Engineer: The target is a hemerythrin family protein from Sporomusaceae, possibly just one domain of it. The site is a mostly helical surface, and the binder is a nanobody, numbered sequentially along its chain.

Target sequence: MALQGWESRFALNVPAMDADHQKLVSMISSLYDSMKKGESKQVVSQLVTELNSYASTHFENEEKMLAMNNHPEISLQKEQHIQFLNKIGEFKASVDVGKLNTSVEMLTYLNNWFLNHIMKIDIKYKK

Starting nanobody: QVQLVESGGGLVQPGRSLRLSCAASGYTFSRYDLAWYRQAPGKQRELVASIFISGKTIYADSVKGRFTISRDNGKNTVYLQMNSLKPEDTAVYYCNVAVTEYWGQGTQVTVSS

This is the structural model for those sequences.
Amino acid sequence: MALQGWESRFALNVPAMDADHQKLVSMISSLYDSMKKGESKQVVSQLVTELNSYASTHFENEEKMLAMNNHPEISLQKEQHIQFLNKIGEFKASVDVGKLNTSVEMLTYLNNWFLNHIMKIDIKYKK
Amino acid sequence: QVQLVESGGGLVQPGRSLRLSCAASGYTFSRYDLAWYRQAPGKQRELVASIFISGKTIYADSVKGRFTISRDNGKNTVYLQMNSLKPEDTAVYYCNVAVTEYWGQGTQVTVSS
């Protein structure tokens, strides 16, 4: 079964953010595919490290943009970003200890959580 | 800026115990999953234990049953209780807030006779 992928309805018309969001969805899909193909936990763990780094950088940039624009809900955004990064960390810990079946379910949850975050939280800065 | 300060390391004999502590400034630990990692000379940094905001814990197989991770949100501190220490536990130990790229200096644990 495939993860929910990127769709145009997720676009916020902020090009830098839309590009980052598309890349994040793509990285999660690539992780899913790697796990389904039976890649080693070392390979999967490295891909999660890359996802974490990209997500952290994206959130820093997004938060700077929201601060510059005096976005009224920047505190909620920051809290949501912490939750997302915590979930990446939980996924990585599961992979690192060899719980790969549980890891597929966690990755599906992470993907759905991220898309829902775009549609319910990020949508408020849509242009 | 975030500062993470690990402490409690030292030189101990096999079979003995140590308790590591990590305090942070710039974070409210109760909002984050927390972890201990270790790095032995010439090896990659590896996860030792993690404690989630739910309270759930995960341990590397090599330490399961011997090490216990815990947190005190009131003191903004994470702990690693290390019992039945072995020479292969020799490493620099780092705490990590699960979502940050920042690593402190770590605390050295050396287990030898």
């Amino acid at each position: 079964m495939a993860l929910q992928g990127w769709e145009s309805r997720f676009a916020l018309n902020v090009p830098a953010m839309d590009a980052d969001h598309q890349k994040l969805v793509s990285m999660i899909s690539s992780l899913y595919d790697s796990m389904k193909k039976g890649e080693s936990k070392q390979v999967v763990s490295q891909l999660v490290t890359e996802l974490n780094s990209y997500a952290s950088t994206h959130f820093e940039n997004e938060e700077k943009m929201l601060a510059m624009n005096n976005h009224p809900e920047i505190s909620l955004q920051k809290e949501q970003h912490i939750q997302f990064l915590n979930k990446i960390g939980e996924f990585k810990a599961s992979v690192d200890v060899g719980k790969l079946n549980t890891s597929v379910e966690m990755l599906t949850y992470l993907n759905n959580w991220f898309l829902n975050h775009i549609m319910k939280i990020d949508i408020k800065y849509k242009k | 800026q975030v500062q993470l300060v690990e402490s409690g390391g030292g030189l101990v004999q096999p079979g003995r115990s140590l308790r590591l502590s990590c305090a942070a400034s710039g974070y409210t630990f109760s909002r984050y999953d927390l972890a201990w990692y270790r790095q032995a000379p010439g090896k990659q940094r590896e996860l030792v234990a993690s404690i989630f905001i739910s309270g759930k814990t995960i341990y590397a197989d090599s330490v399961k049953g011997r090490f216990t991770i815990s947190r005190d949100n009131g003191k903004n501190t994470v702990y690693l209780q290390m019992n039945s220490l072995k020479p292969e536990d020799t490493a620099v130990y780092y705490c990590n807030v699960a979502v940050t790229e920042y690593w402190g200096q770590g605390t050295q644990v050396t287990v030898s006779s």

How do they meet?

Analyst: All structures and binding outcomes here are computed, with no measured affinities behind them. All three CDR loops contact the target, and framework L47 rests on target A93. Each step is compared with the baseline, the best design so far.

Engineer: Take R31→M with Y32→I in CDR1. Binder R31 has a salt bridge to target E79 and a backbone hydrogen bond to target N86, while Y32 lies against target I82.

Analyst: The pair is a predicted loss and is dropped. No reliable binding pose emerges, and neither replacement can be blamed separately.

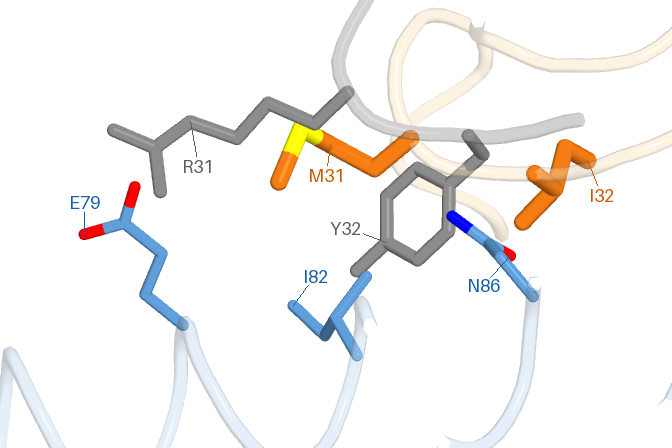
R31→M and Y32→I near target E79, I82 and N86, with old side chains gray, new ones orange and target residues blue. In every panel, a dashed line is a polar contact in that particular model; a bond that most other predictions lack is treated as absent in the text.

Engineer: What about R31→W alone, changing the partner of target E79?

Analyst: It is predicted to weaken binding, and the pose is uncertain. A bulky neutral ring may be a poor substitute for a flexible positive side chain.

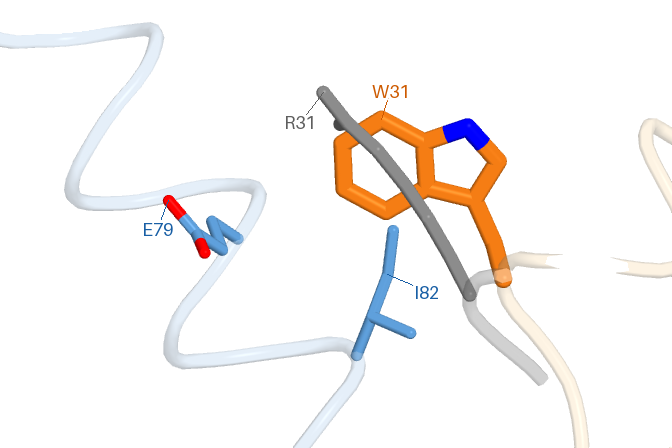
R31→W beside target E79 and I82.

Engineer: Next come D33→E, F52→L and V99→E. Binder D33 touches target N86 and the like-charged E90. F52 in CDR2 also meets target E90, and V99 in CDR3 meets target L85 and N86.

Analyst: Together they are predicted to be deleterious. The new contacts are unresolved, though extra negative charge near an acidic target residue could be unfavorable.

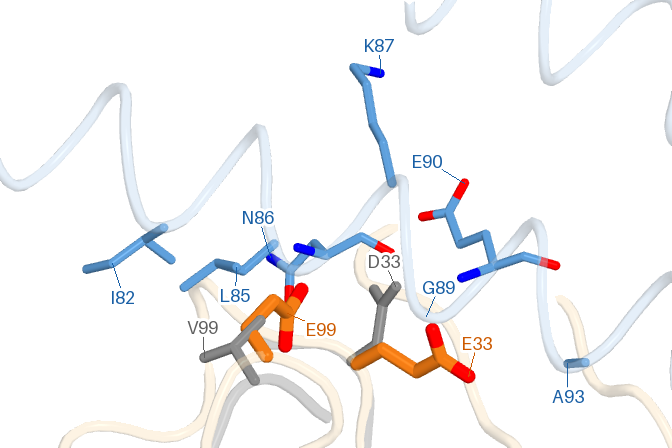
V99→E and D33→E laid onto the earlier pose, near target L85, N86 and E90.

Engineer: And R31→A, F52→Y and E101→D? The old side chains respectively pair with target E79, lean on target E90 and graze target S56.

Analyst: That set is predicted to be harmful, with no dependable pose. Alanine cannot form a salt bridge, but its share of the loss is unknown.

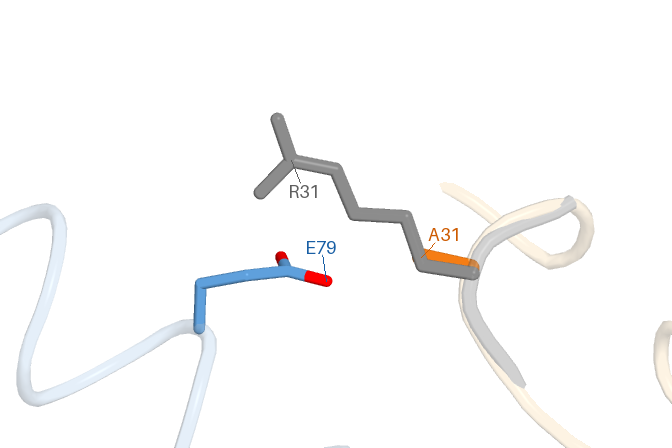
R31→A laid onto the earlier pose, with target E79.

Engineer: Suppose the arginine facing target E79 changes by itself, R31→L.

Analyst: A predicted loss follows, and the nanobody has no clear placement. Leucine and tryptophan differ in shape but are both neutral, which suggests that positive charge matters here.

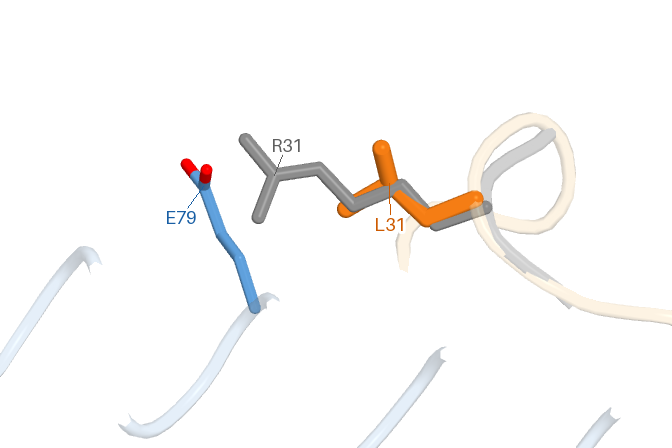
R31→L beside target E79.

Engineer: In CDR2, consider F52→N and I58→Y. The phenylalanine contacts target E90, and the isoleucine sits against target A93 and V97.

Analyst: This step is predicted to weaken binding. Without a trustworthy pose, disrupted nonpolar packing is only a guess.

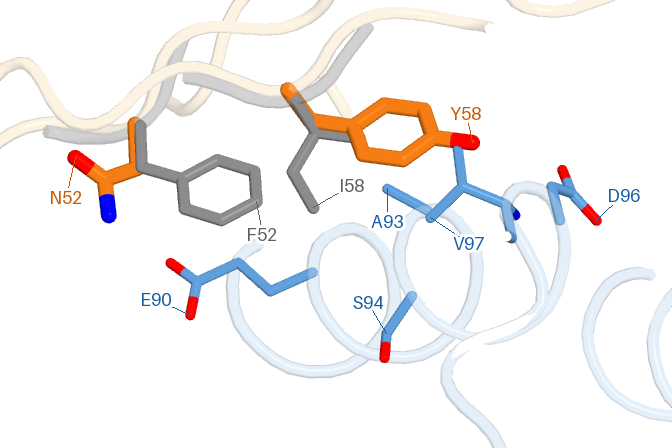
I58→Y and F52→N laid onto the earlier pose, near target E90, A93 and V97.

Engineer: How about Y32→M, F52→L and I53→L? The two rings meet target I82 and E90 respectively, while I53 only brushes target N86.

Analyst: The combination is predicted to be harmful and leaves the pose unsettled. Two aromatic surfaces disappear at once, which may cost packing.

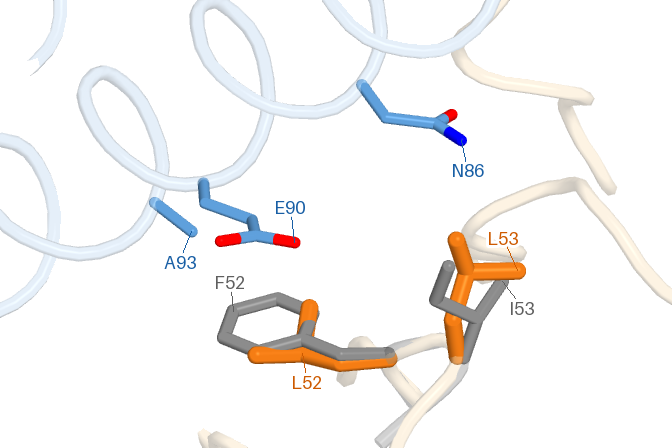
F52→L and I53→L laid onto the earlier pose, with target N86, E90 and A93.

Engineer: Now R31→I, Y32→M and Y59→Q. Binder R31 engages target E79 and N86, Y32 covers target I82, and Y59 just reaches target V97.

Analyst: It is a predicted loss, so the starting design remains the baseline. There are no reliable contacts to explain it.

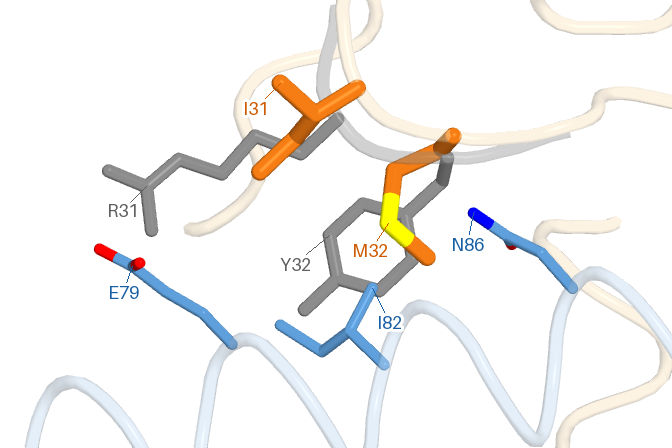
R31→I and Y32→M near target E79, I82 and N86.

Engineer: What of R31→K, D33→L and A98→P? Binder R31 bonds to target E79 and N86, D33 lies against target N86 and E90, and A98 in CDR3 grazes target N86.

Analyst: This is a large predicted gain, and all three enter the baseline. K31 gives up the salt bridge, settles against target I82 and keeps the backbone hydrogen bond to target N86. L33 fits against target N86, G89 and E90, adding its own backbone hydrogen bond to that asparagine. P98 lightly touches target G89, and binder V99 gains a backbone hydrogen bond to target N52.

Leucine plausibly removes charge repulsion while covering the helix surface that glycine leaves open, and proline may stiffen CDR3. No replacement is isolated, so the credit belongs to the set.

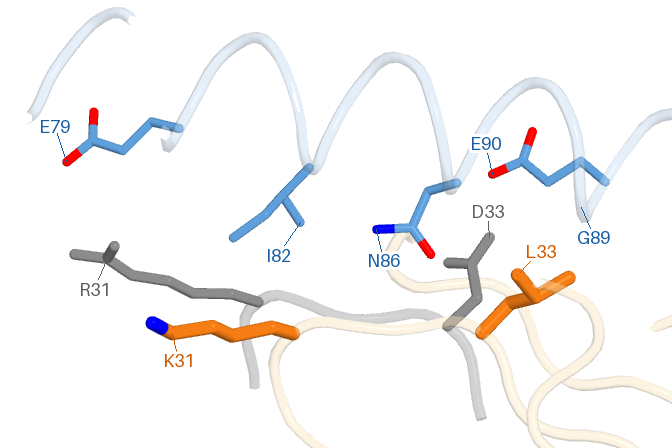
D33→L and R31→K with target E79, I82, N86, G89 and E90.

Engineer: From that baseline, what does S50→L do? This CDR2 serine makes marginal contact with target A93.

Analyst: It is predicted to be strongly deleterious, and no convincing pose remains. There may be too little room for leucine.

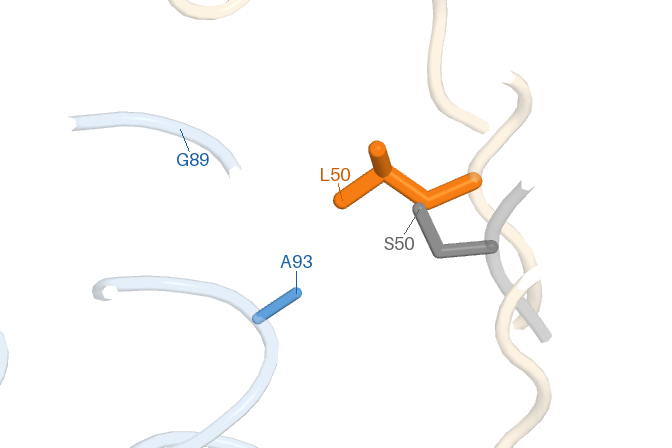
S50→L near target G89 and A93.

Engineer: Consider Y32→R, I58→N and Y59→F. Binder Y32 meets target I82, I58 spans target A93, S94 and V97, and Y59 skims that same valine.

Analyst: The predicted loss is large, with the contacts undetermined. Polar asparagine may suit the alanine and valine patch poorly, although the other replacements could also contribute.

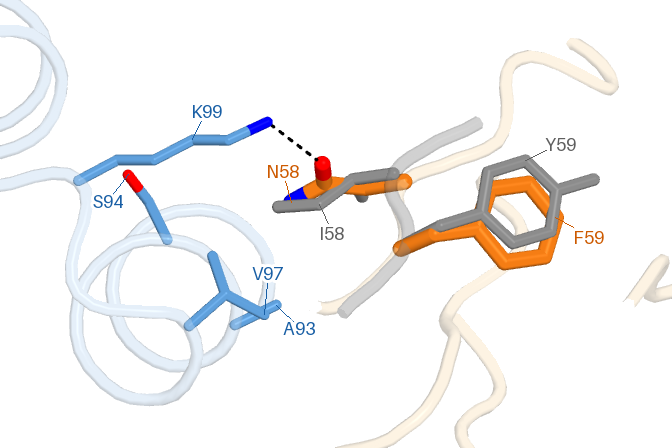
I58→N and Y59→F near target A93, S94, V97 and K99.

Engineer: And I58→L alone, where isoleucine covers target A93, S94 and V97?

Analyst: That is predicted to be neutral, and the baseline keeps isoleucine. Leucine retains target A93 and exchanges the other contacts for target K99, suggesting some freedom in the shape of this hydrophobic side chain.

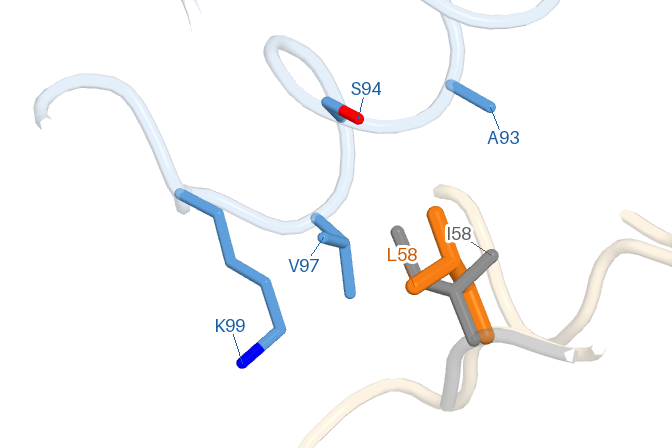
I58→L with target A93, S94, V97 and K99.

Engineer: Next are Y32→P, L33→I and F52→Y. Binder Y32 touches target I82, L33 contacts target N86, G89 and E90, and F52 rests on target E90 and A93.

Analyst: They are predicted to weaken binding greatly, giving no reliable pose. Proline beside a beta-branched residue might distort CDR1, but the added hydroxyl at binder position 52 cannot be ruled out.

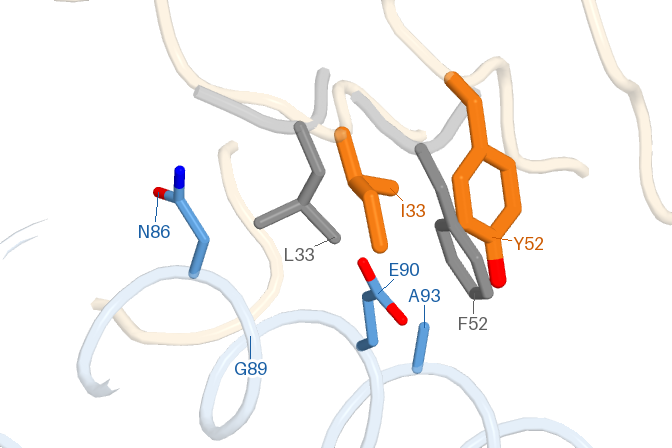
L33→I and F52→Y near target N86, G89, E90 and A93.

Engineer: What happens with S50→N and F52→H? The serine hardly reaches target A93, while the ring lies across target E90 and A93.

Analyst: A large predicted loss results. The placement is uncertain, but these polar groups may be costly to bury near the target's alanine.

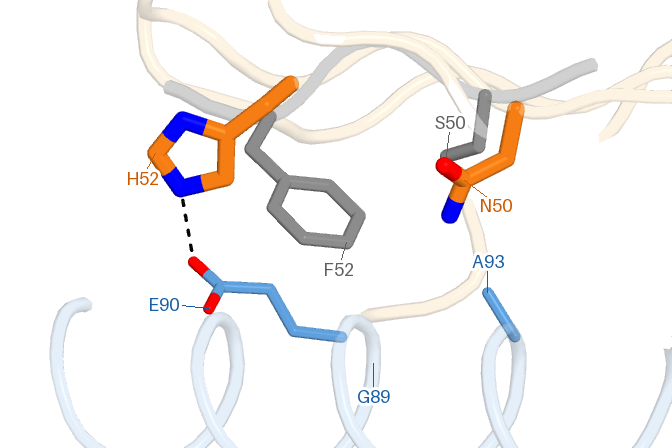
F52→H and S50→N near target G89, E90 and A93.

Engineer: Then L33→S, F52→N and I58→P? Between them, the old side chains cover target N86, G89, E90, A93, S94 and V97.

Analyst: This step is predicted to be very harmful, with no well-defined pose. Removing so much nonpolar surface is a likely cause, and proline could also disturb the backbone.

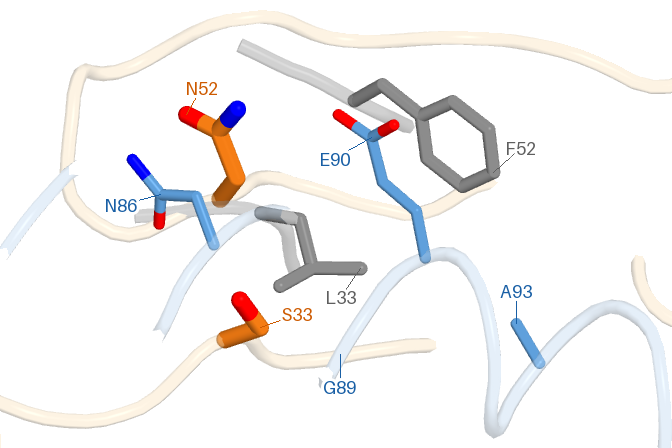
L33→S and F52→N near target N86, G89, E90 and A93.

Engineer: How does I53→V fare? The isoleucine only grazes target N86.

Analyst: It is predicted to be beneficial and joins the baseline. Valine touches target N86 just as lightly, so the contacts do not explain the gain.

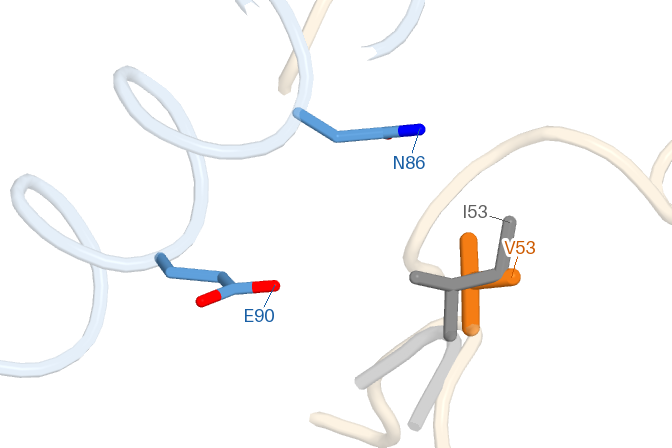
I53→V beside target N86 and E90.

Engineer: And E101→D in CDR3? In this baseline, the glutamate has no persistent target contact.

Analyst: The replacement is predicted to be harmless but brings no advantage, so E101 stays. Aspartate finds no steady partner either, which fits the unchanged outcome.

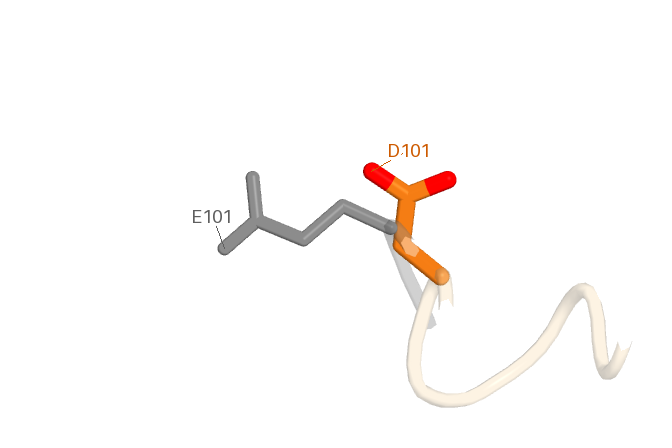
E101→D, with no target residue close enough to draw.

Engineer: Take L34→M in CDR1 with T100→L in CDR3. Neither old residue contacts the target consistently.

Analyst: The pair is predicted to strengthen binding, and both are carried forward. Neither new side chain makes steady contact, but binder E101 gains hydrogen bonds to target N52 and S53, and binder F52 picks up target A93 again. The effect may be indirect, through loop positioning, and cannot be assigned to either replacement.

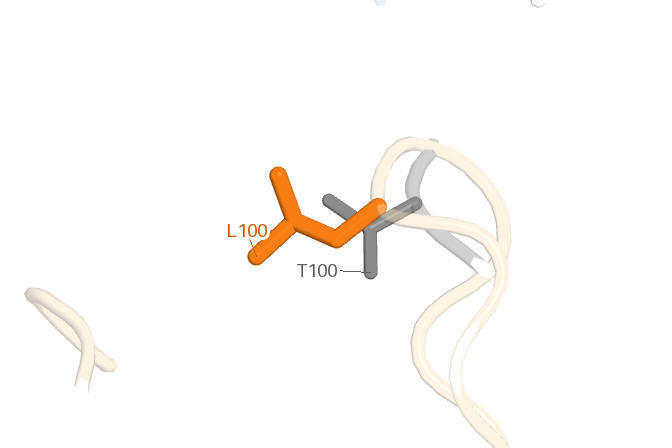
T100→L, with no target residue close enough to draw.

Engineer: What about L33→T, V99→A and E101→N? Binder L33 covers target N86, G89 and E90, and V99 covers target L85 and N86, with backbone hydrogen bonds to target N86 and N52 respectively. E101 bonds to target N52 and S53.

Analyst: That is a predicted loss, and the baseline stands. T33 keeps the backbone bond and adds hydrogen bonds to target N86 and E90, but packs only against the latter. A99 preserves valine's contacts, whereas N101 merely brushes target T49 and N52.

Elsewhere, binder K31 trades its bond to target N86 for a salt bridge with target E79. Binder Y37 loses a hydrogen bond to target K92 while settling against target D96, P98 closes on target G89, and F52 leaves target A93. The new contacts apparently fail to repay those lost.

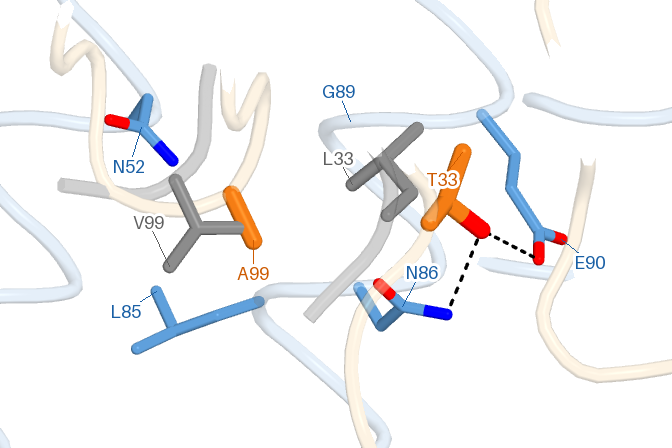
L33→T and V99→A near target N52, L85, N86, G89 and E90.

Engineer: Which design is best overall?

Analyst: The one carrying R31→K, D33→L, L34→M, I53→V, A98→P and T100→L. It shows a large predicted gain over the start and has a confidently modelled interface.

Final nanobody: QVQLVESGGGLVQPGRSLRLSCAASGYTFSKYLMAWYRQAPGKQRELVASIFVSGKTIYADSVKGRFTISRDNGKNTVYLQMNSLKPEDTAVYYCNVPVLEYWGQGTQVTVSS

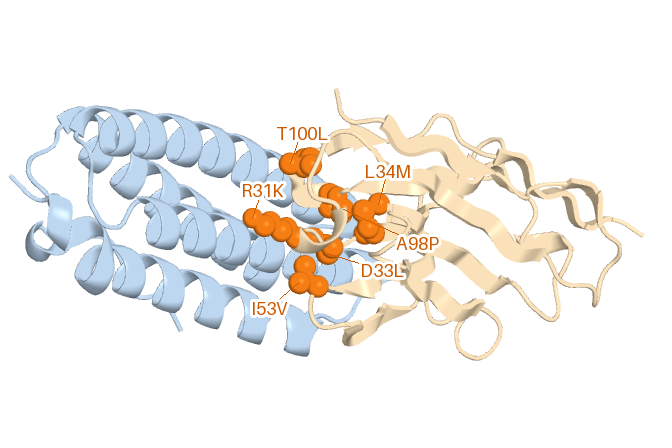
The final complex, with the target pale blue, the binder pale orange and side chains that differ from the start as orange spheres.

Engineer: So what does this target want from a binder?

Analyst: The predictions favor nonpolar packing along its helical surface: binder Y32 on target I82, L33 over target G89, F52 on target E90 and A93, and V99 on target L85. Binder L47 and I58 cover target A93 and V97, with leucine also tolerated at 58.

Hydrogen bonds complete the interface. Binder K31 and L33 make backbone bonds to target N86, as V99 does to target N52. Framework Y37 bonds to target K92 and D96, and binder E101 to target N52 and S53. The predictions also favor a positive side chain at binder position 31, even without a salt bridge, a small one at 50, valine at 53, and M34 with L100.

They argue against leucine or tryptophan at 31 and bulk at 50. Less firmly, because those replacements came in groups, they disfavor acidic or small polar residues at 33, polar residues at 58, and giving up binder Y32 or F52.